A nanobody against an actinomycete helix-two turn-helix domain

A helical surface that mixes small hydrophobic side chains with long charged ones poses an awkward problem in recognition. Alanine and valine offer little to grip, while glutamate and arginine are costly to strip of water. The target here, an integration host factor-like helix-two turn-helix domain-containing protein from Actinomycetota, presents such a surface to a nanobody (VHH).

Target sequence: MATSPAGINTREVAISAVLELRVAMNKVLEQIASGDRSLSTVMQTSDELPLTQLYVVKALESFSHIGKIRARQVLDELKISHKQKVGALTQKQRQLIIEALK

Starting nanobody: QVQLQESGGGLVQAGGSLRLSCTTSGFTSGILAVSWFRQAPGEEREFVGAILLFVPITYYADSVKGRFTISRDNAKNTFYLQMNSLKTEDTAVYYCAAAVLNPDDDDLGDYNLYWGQGTQVTVSS

The two are predicted to dock like this:
Amino acid sequence: MATSPAGINTREVAISAVLELRVAMNKVLEQIASGDRSLSTVMQTSDELPLTQLYVVKALESFSHIGKIRARQVLDELKISHKQKVGALTQKQRQLIIEALK
Amino acid sequence: QVQLQESGGGLVQAGGSLRLSCTTSGFTSGILAVSWFRQAPGEEREFVGAILLFVPITYYADSVKGRFTISRDNAKNTFYLQMNSLKTEDTAVYYCAAAVLNPDDDDLGDYNLYWGQGTQVTVSS
């Protein structure tokens, strides 16, 4: 692994990047809670890493009109794991979520 | 899998400028950070600088601060290293590297490192 005199190396850059990813994921959740992102937009985005790495239950429960209980109930009814990542949802699952929670 | 390809290397007079490109392809949505390294003959690979993708944070080695700038083309999967006020000691093979989230791992602390093949920069006096 390459290193530098200042102690910066590929591992240290990667660790910093993971920390920033976690910050970006929290920002996405804040945007969901504030209404800046719609359910359909969240479910139809496939290439935004901070969104696709969220657990589906955390993304859904962050919508102010849904909340923790309804998010879990719908996921259970659709037989979708609460810890499934948003990015791992199939197109069918995405449509079912949108229909159930619109 | 991410592939990286550097380009833009060449021969340049001391005091001159050169811009390197790092073009990424494959699973580019998982890229967390892009770094530049360089290696002169007989020396260890040396960190030059890095850019994080989720915040506007760049890092530079002290030896290049104020002379080198890293940027990203938001419309393309391309990262640039702009090198100004070049010195003969900047002569090296320059590599880009990407830290990429492992898509099969639920632990966000797991990543893979991918390296380009390198591009030669030669600074003549």

Every structure and binding effect described here is computed, not measured. Each variant is made from the best design so far, called the template, and is compared with it. Numbering runs sequentially along each chain rather than by an antibody scheme, and residues belong to the nanobody unless assigned to the target.

The first variant is F54L/Y111Q. In CDR2, F54 lies against target L21, L49 and P50, while Y111 in CDR3 covers target A14. The model suggests that the pair leaves affinity lower than before, and it finds no dependable binding geometry. Giving up two aromatic rings probably removes useful packing surface, though their shares cannot be separated.

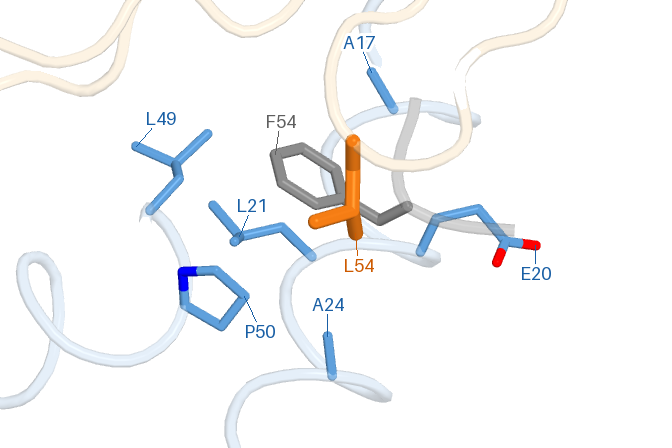
F54L is shown with the old side chain in gray, the new one in orange, and target A17, E20, L21, A24, L49 and P50 in blue. In every panel, a dashed line is a polar contact in that particular model; only those that persist from model to model count as bonds in the text.

In L52G/L113E, the first leucine rests on target A17 and E20, the second on target T10. By prediction, the change seems to hurt binding. The complex is no longer well defined, plausibly because glycine leaves a gap and glutamate brings charge to a place that held hydrocarbon.

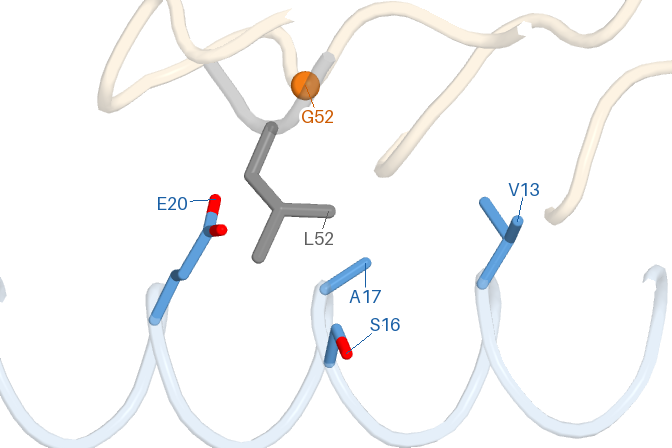
L52G is shown with target V13, S16, A17 and E20.

A33L/G109D enlarges two small residues: A33 in CDR1 grazes target V13 and A17, and G109 in CDR3 just reaches target R22. As modeled, the pair appears to enhance binding, and it becomes the template. L33 packs against target V13, whereas D109 finds no lasting partner. The nanobody shifts, bringing Y59 onto target V13 in place of A50 and losing framework contacts with target A2 and S4. Better coverage of the valine is a reasonable explanation, but neither substitution is tested alone.

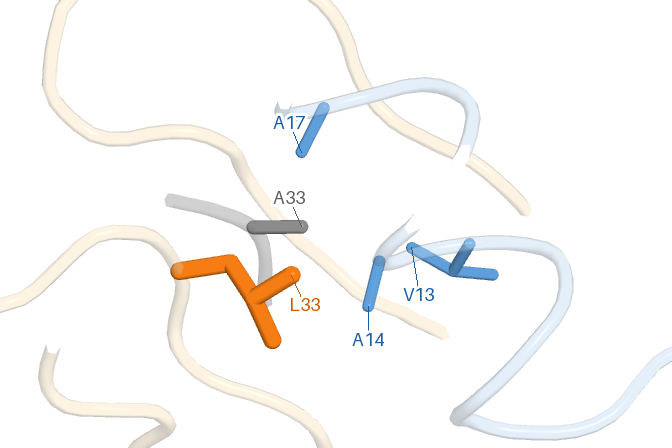
A33L is shown with target V13, A14 and A17.

L33A/L113E changes the leucines lying on target V13 and T10, respectively. Predicted affinity falls below the template's. A33 again only brushes target V13 and A17, while E113 packs against target T10 and hydrogen-bonds to it. In the altered pose F37, A99 and W115 gain contacts, but L32, Y59 and L101 part from target A17, V13 and L49, respectively. The new interactions apparently fail to repay the lost hydrophobic packing.

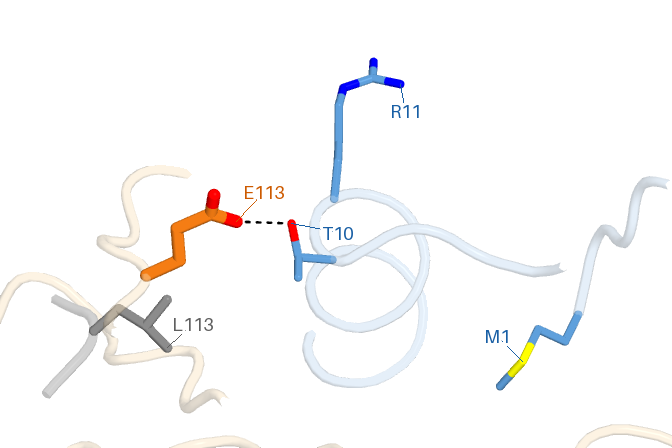
L113E is shown with target M1, T10 and R11.

A50H/L113I replaces a CDR2 alanine that skims target V13, along with the leucine on target T10. In the computation this seems to hurt binding badly, and no reliable pose emerges. Histidine may be too large or polar for the space beside the valine, or isoleucine's branching may fit poorly against the threonine.

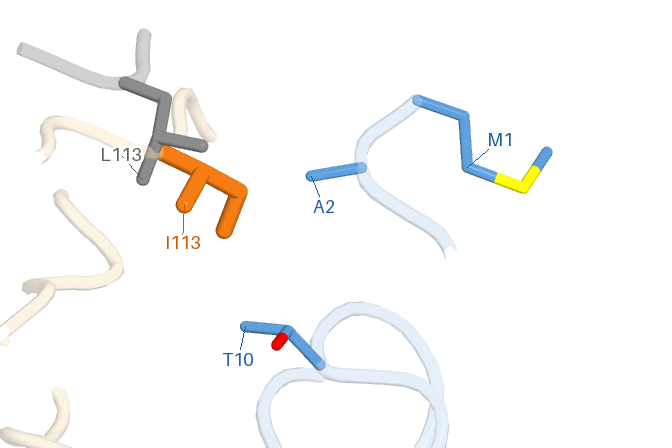
L113I is shown with target M1, A2 and T10.

G30W/I31W puts two tryptophans into CDR1, where both original residues have only glancing contact with target L49. The modeled result is greatly impaired binding, with no settled arrangement of the partners. Adjacent indoles may crowd this edge of the site, and the loop may need the backbone freedom of glycine.

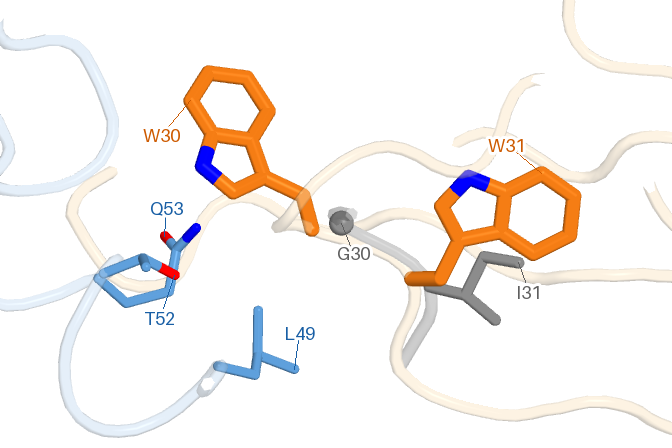
G30W/I31W is laid onto the template's pose, with target L49, T52 and Q53.

In I57N/L108I, the CDR2 isoleucine leans on target E20, and the CDR3 leucine sits among target L21, R22, M25 and Q53. The model suggests much lower affinity and cannot place the nanobody with confidence. Asparagine offers less nonpolar surface, and isoleucine, although an isomer of leucine, branches nearer the backbone and may not fill the same recess.

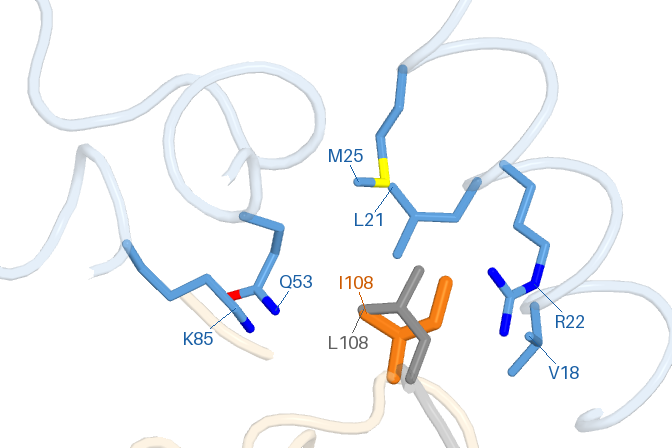
L108I is shown with target V18, L21, R22, M25, Q53 and K85.

L33V/D105S shortens both the leucine on target V13 and a CDR3 aspartate joined to target K85 by a backbone hydrogen bond. This seems to help predicted binding, and both substitutions enter the template. V33 touches target V13 and A17, while S105 scarcely reaches target K85. As the pose adjusts, F37 meets target N9, A99 meets target A14, and Y59 moves from target V13 to M1. L32 leaves target A17, and D107 loses a backbone hydrogen bond to target R22. Valine appears large enough for this patch, but such a mixed exchange does not clearly explain the gain.

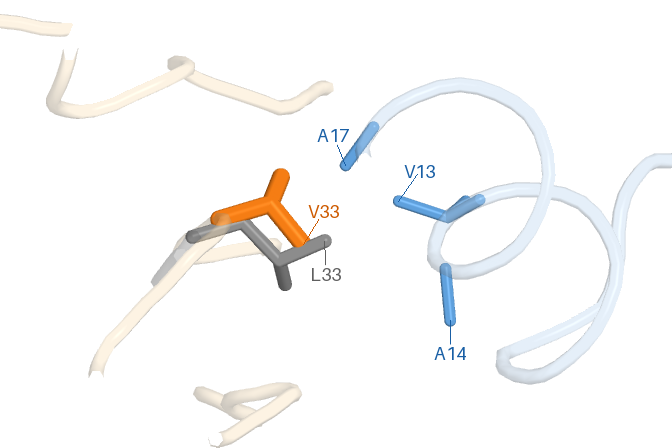
L33V is shown with target V13, A14 and A17.

V55F/D109Y introduces rings where V55 lightly touches target A24 and where D109, in the present template, forms a salt bridge with target R22. When modeled, it appears to impair binding severely, leaving no trustworthy pose. Loss of the charge pair may contribute, as may the added bulk at either position.

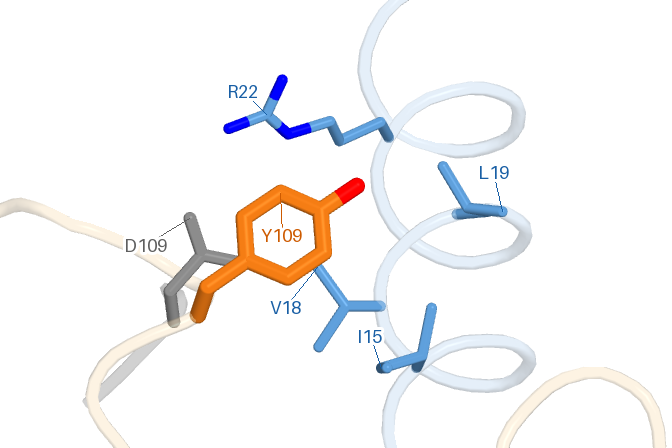
D109Y is shown with target I15, V18, L19 and R22.

I57S/S105E changes the isoleucine against target E20 and the serine at the fringe of target K85. Computed affinity ends up far lower, and the new contacts cannot be assigned. Both variants with a small polar residue at position 57 fare badly, which hints that its hydrocarbon matters, although each carries a second substitution.

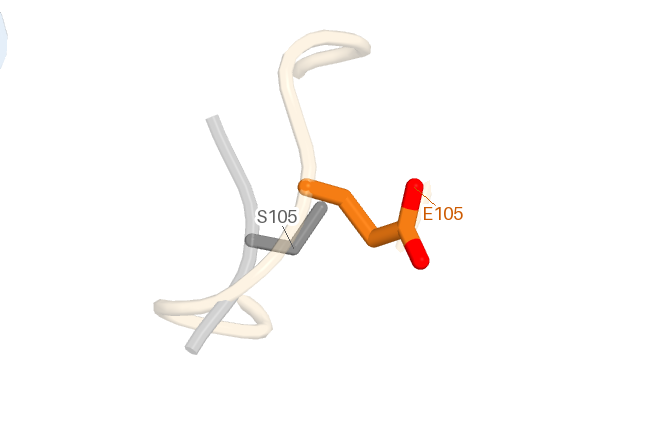
S105E is laid onto the template's pose, with no target residue close enough to be drawn.

In F54M/Y59F, the phenylalanine being replaced spans target E20, L21, L49 and P50, and the tyrosine touches target M1. The prediction is that binding suffers greatly, with no clear docking geometry. Flexible methionine may be a poor substitute for a flat ring, as leucine may have been earlier, but the missing tyrosine hydroxyl could also count.

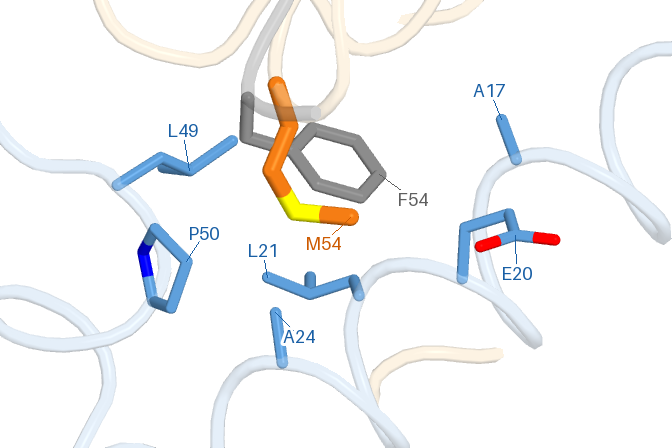
F54M is shown with target A17, E20, L21, A24, L49 and P50.

L108W/Y111W enlarges two CDR3 side chains, the leucine amid target L21, R22, M25 and Q53 and the tyrosine over target A14 and V18. Modeled binding appears strongly impaired, and no convincing complex forms. These positions already lie against the helix and probably lack room for one or both indoles.

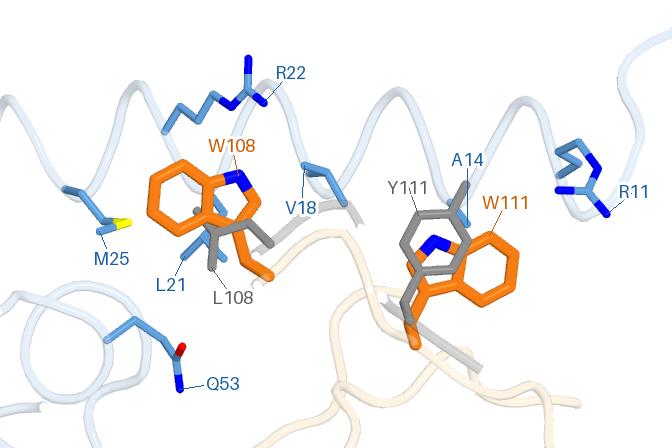
L108W/Y111W is shown with target R11, A14, V18, L21, R22, M25 and Q53.

S29V/L101N alters a CDR1 serine in marginal contact with target L49 and a CDR3 leucine seated on target L49 and Q53. The model puts affinity far below the template's and leaves the pose unresolved. A likely cost is the exchange of a leucine-to-leucine contact for a polar amide, though valine could also disturb CDR1.

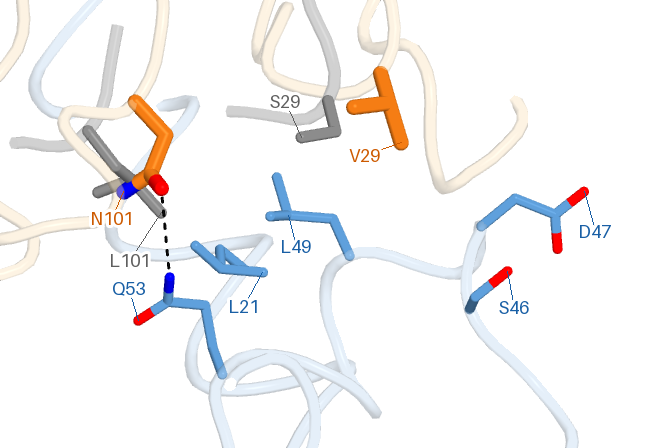
S29V/L101N is shown with target L21, S46, D47, L49 and Q53.

V33L/L53G lengthens the valine on target V13 and A17 and removes a CDR2 side chain that has no persistent contact. The pair seems to help binding in the model and is carried forward as the template. L33 covers target V13 and A14, and G53 remains without a partner. The pose moves so that L32 meets target A17 and L21 and F54 reaches target A24, while F37, Y59 and A99 release target N9, M1 and A14, respectively. Since the opposite change at position 33 also accompanied a gain, leucine is not necessarily superior to valine. Glycine may instead let CDR2 settle more closely.

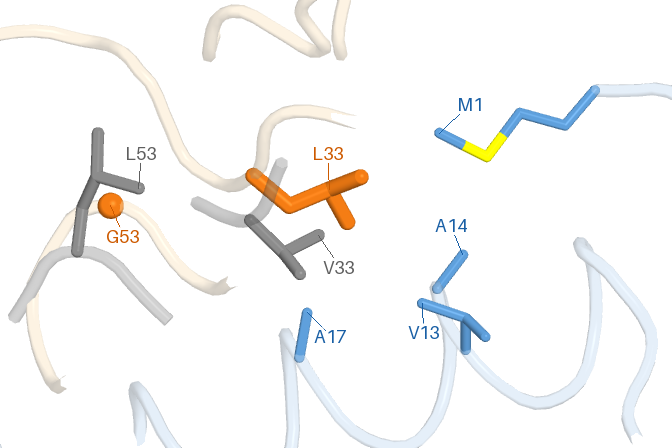
V33L/L53G is shown with target M1, V13, A14 and A17.

L52R/D106N replaces the leucine on target A17 and E20 and an aspartate hydrogen-bonded to target Y55. As modeled, it appears to impair binding sharply, and no pose is secure. Arginine might in principle pair with the target glutamate, but the position also faces an alanine and probably suits a compact nonpolar group. Neutralizing D106 may weaken its hydrogen bond as well.

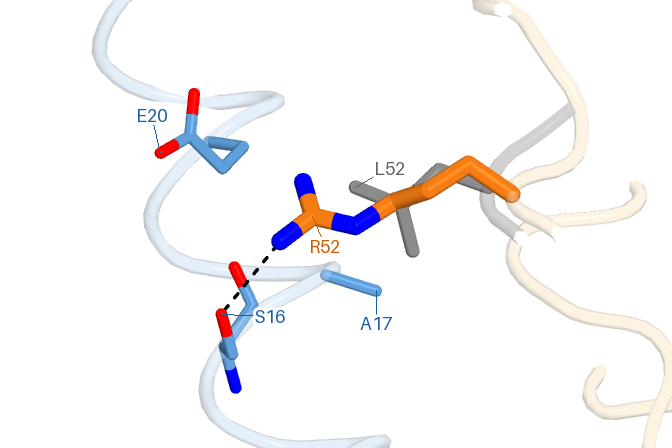
L52R is shown with target S16, A17 and E20.

Y59E/S105Y changes a tyrosine that now lies on target V13 and S16 and a serine with a backbone hydrogen bond to target K85. The model suggests that affinity drops a long way. E59 only skirts target V13, and Y105 keeps a faint contact with target K85 without the hydrogen bond. Either the lost ring packing or the lost bond could be responsible.

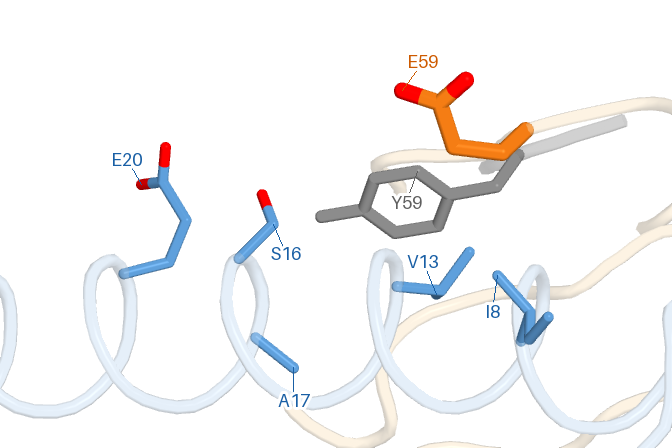
Y59E is shown with target I8, V13, S16, A17 and E20.

The best design overall is the V33L/L53G variant, which differs from the start by A33L/L53G/D105S/G109D. It is predicted to bind far better than the starting nanobody, and its interface is modeled with confidence.

Final nanobody: QVQLQESGGGLVQAGGSLRLSCTTSGFTSGILLVSWFRQAPGEEREFVGAILGFVPITYYADSVKGRFTISRDNAKNTFYLQMNSLKTEDTAVYYCAAAVLNPDSDDLDDYNLYWGQGTQVTVSS

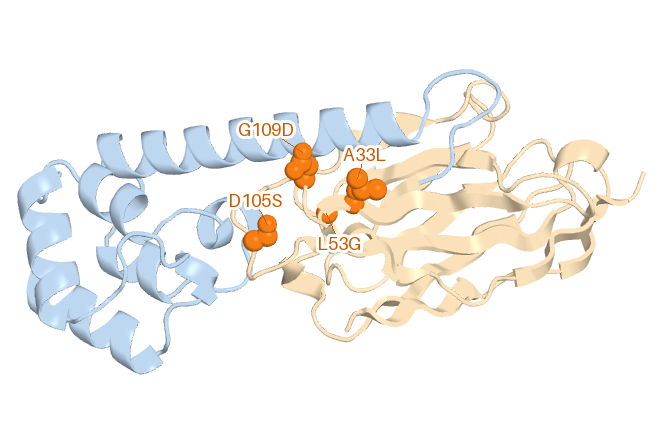
The final complex is shown with the target in pale blue, the nanobody in pale orange, and side chains that differ from the start as orange spheres.

The predictions favor continuous, closely fitted hydrophobic cover along the target helix from T10 to A24. Position 33 does well with leucine or valine over target V13, supported by L32, Y59 and the framework residues F37 and F47. Aliphatic side chains suit positions 52 and 57 beside target E20, and phenylalanine at 54 bridges target L21 to L49 and P50. In CDR3, the favored residues are leucine at 101 against target L49 and Q53, leucine at 108 against target L21 and R22, and tyrosine at 111 over target A14. Hydrogen bonds from S105 and D106 to target K85 and Y55 complete the site, and glycine is accommodated at 53.

The predictions disfavor making these packing positions polar or charged, removing the ring at 54, reshaping L108, and adding bulky rings at 30, 31, 50 or 55. Because every variant changes two residues, these preferences remain inferences, best supported where different variants at one position agree.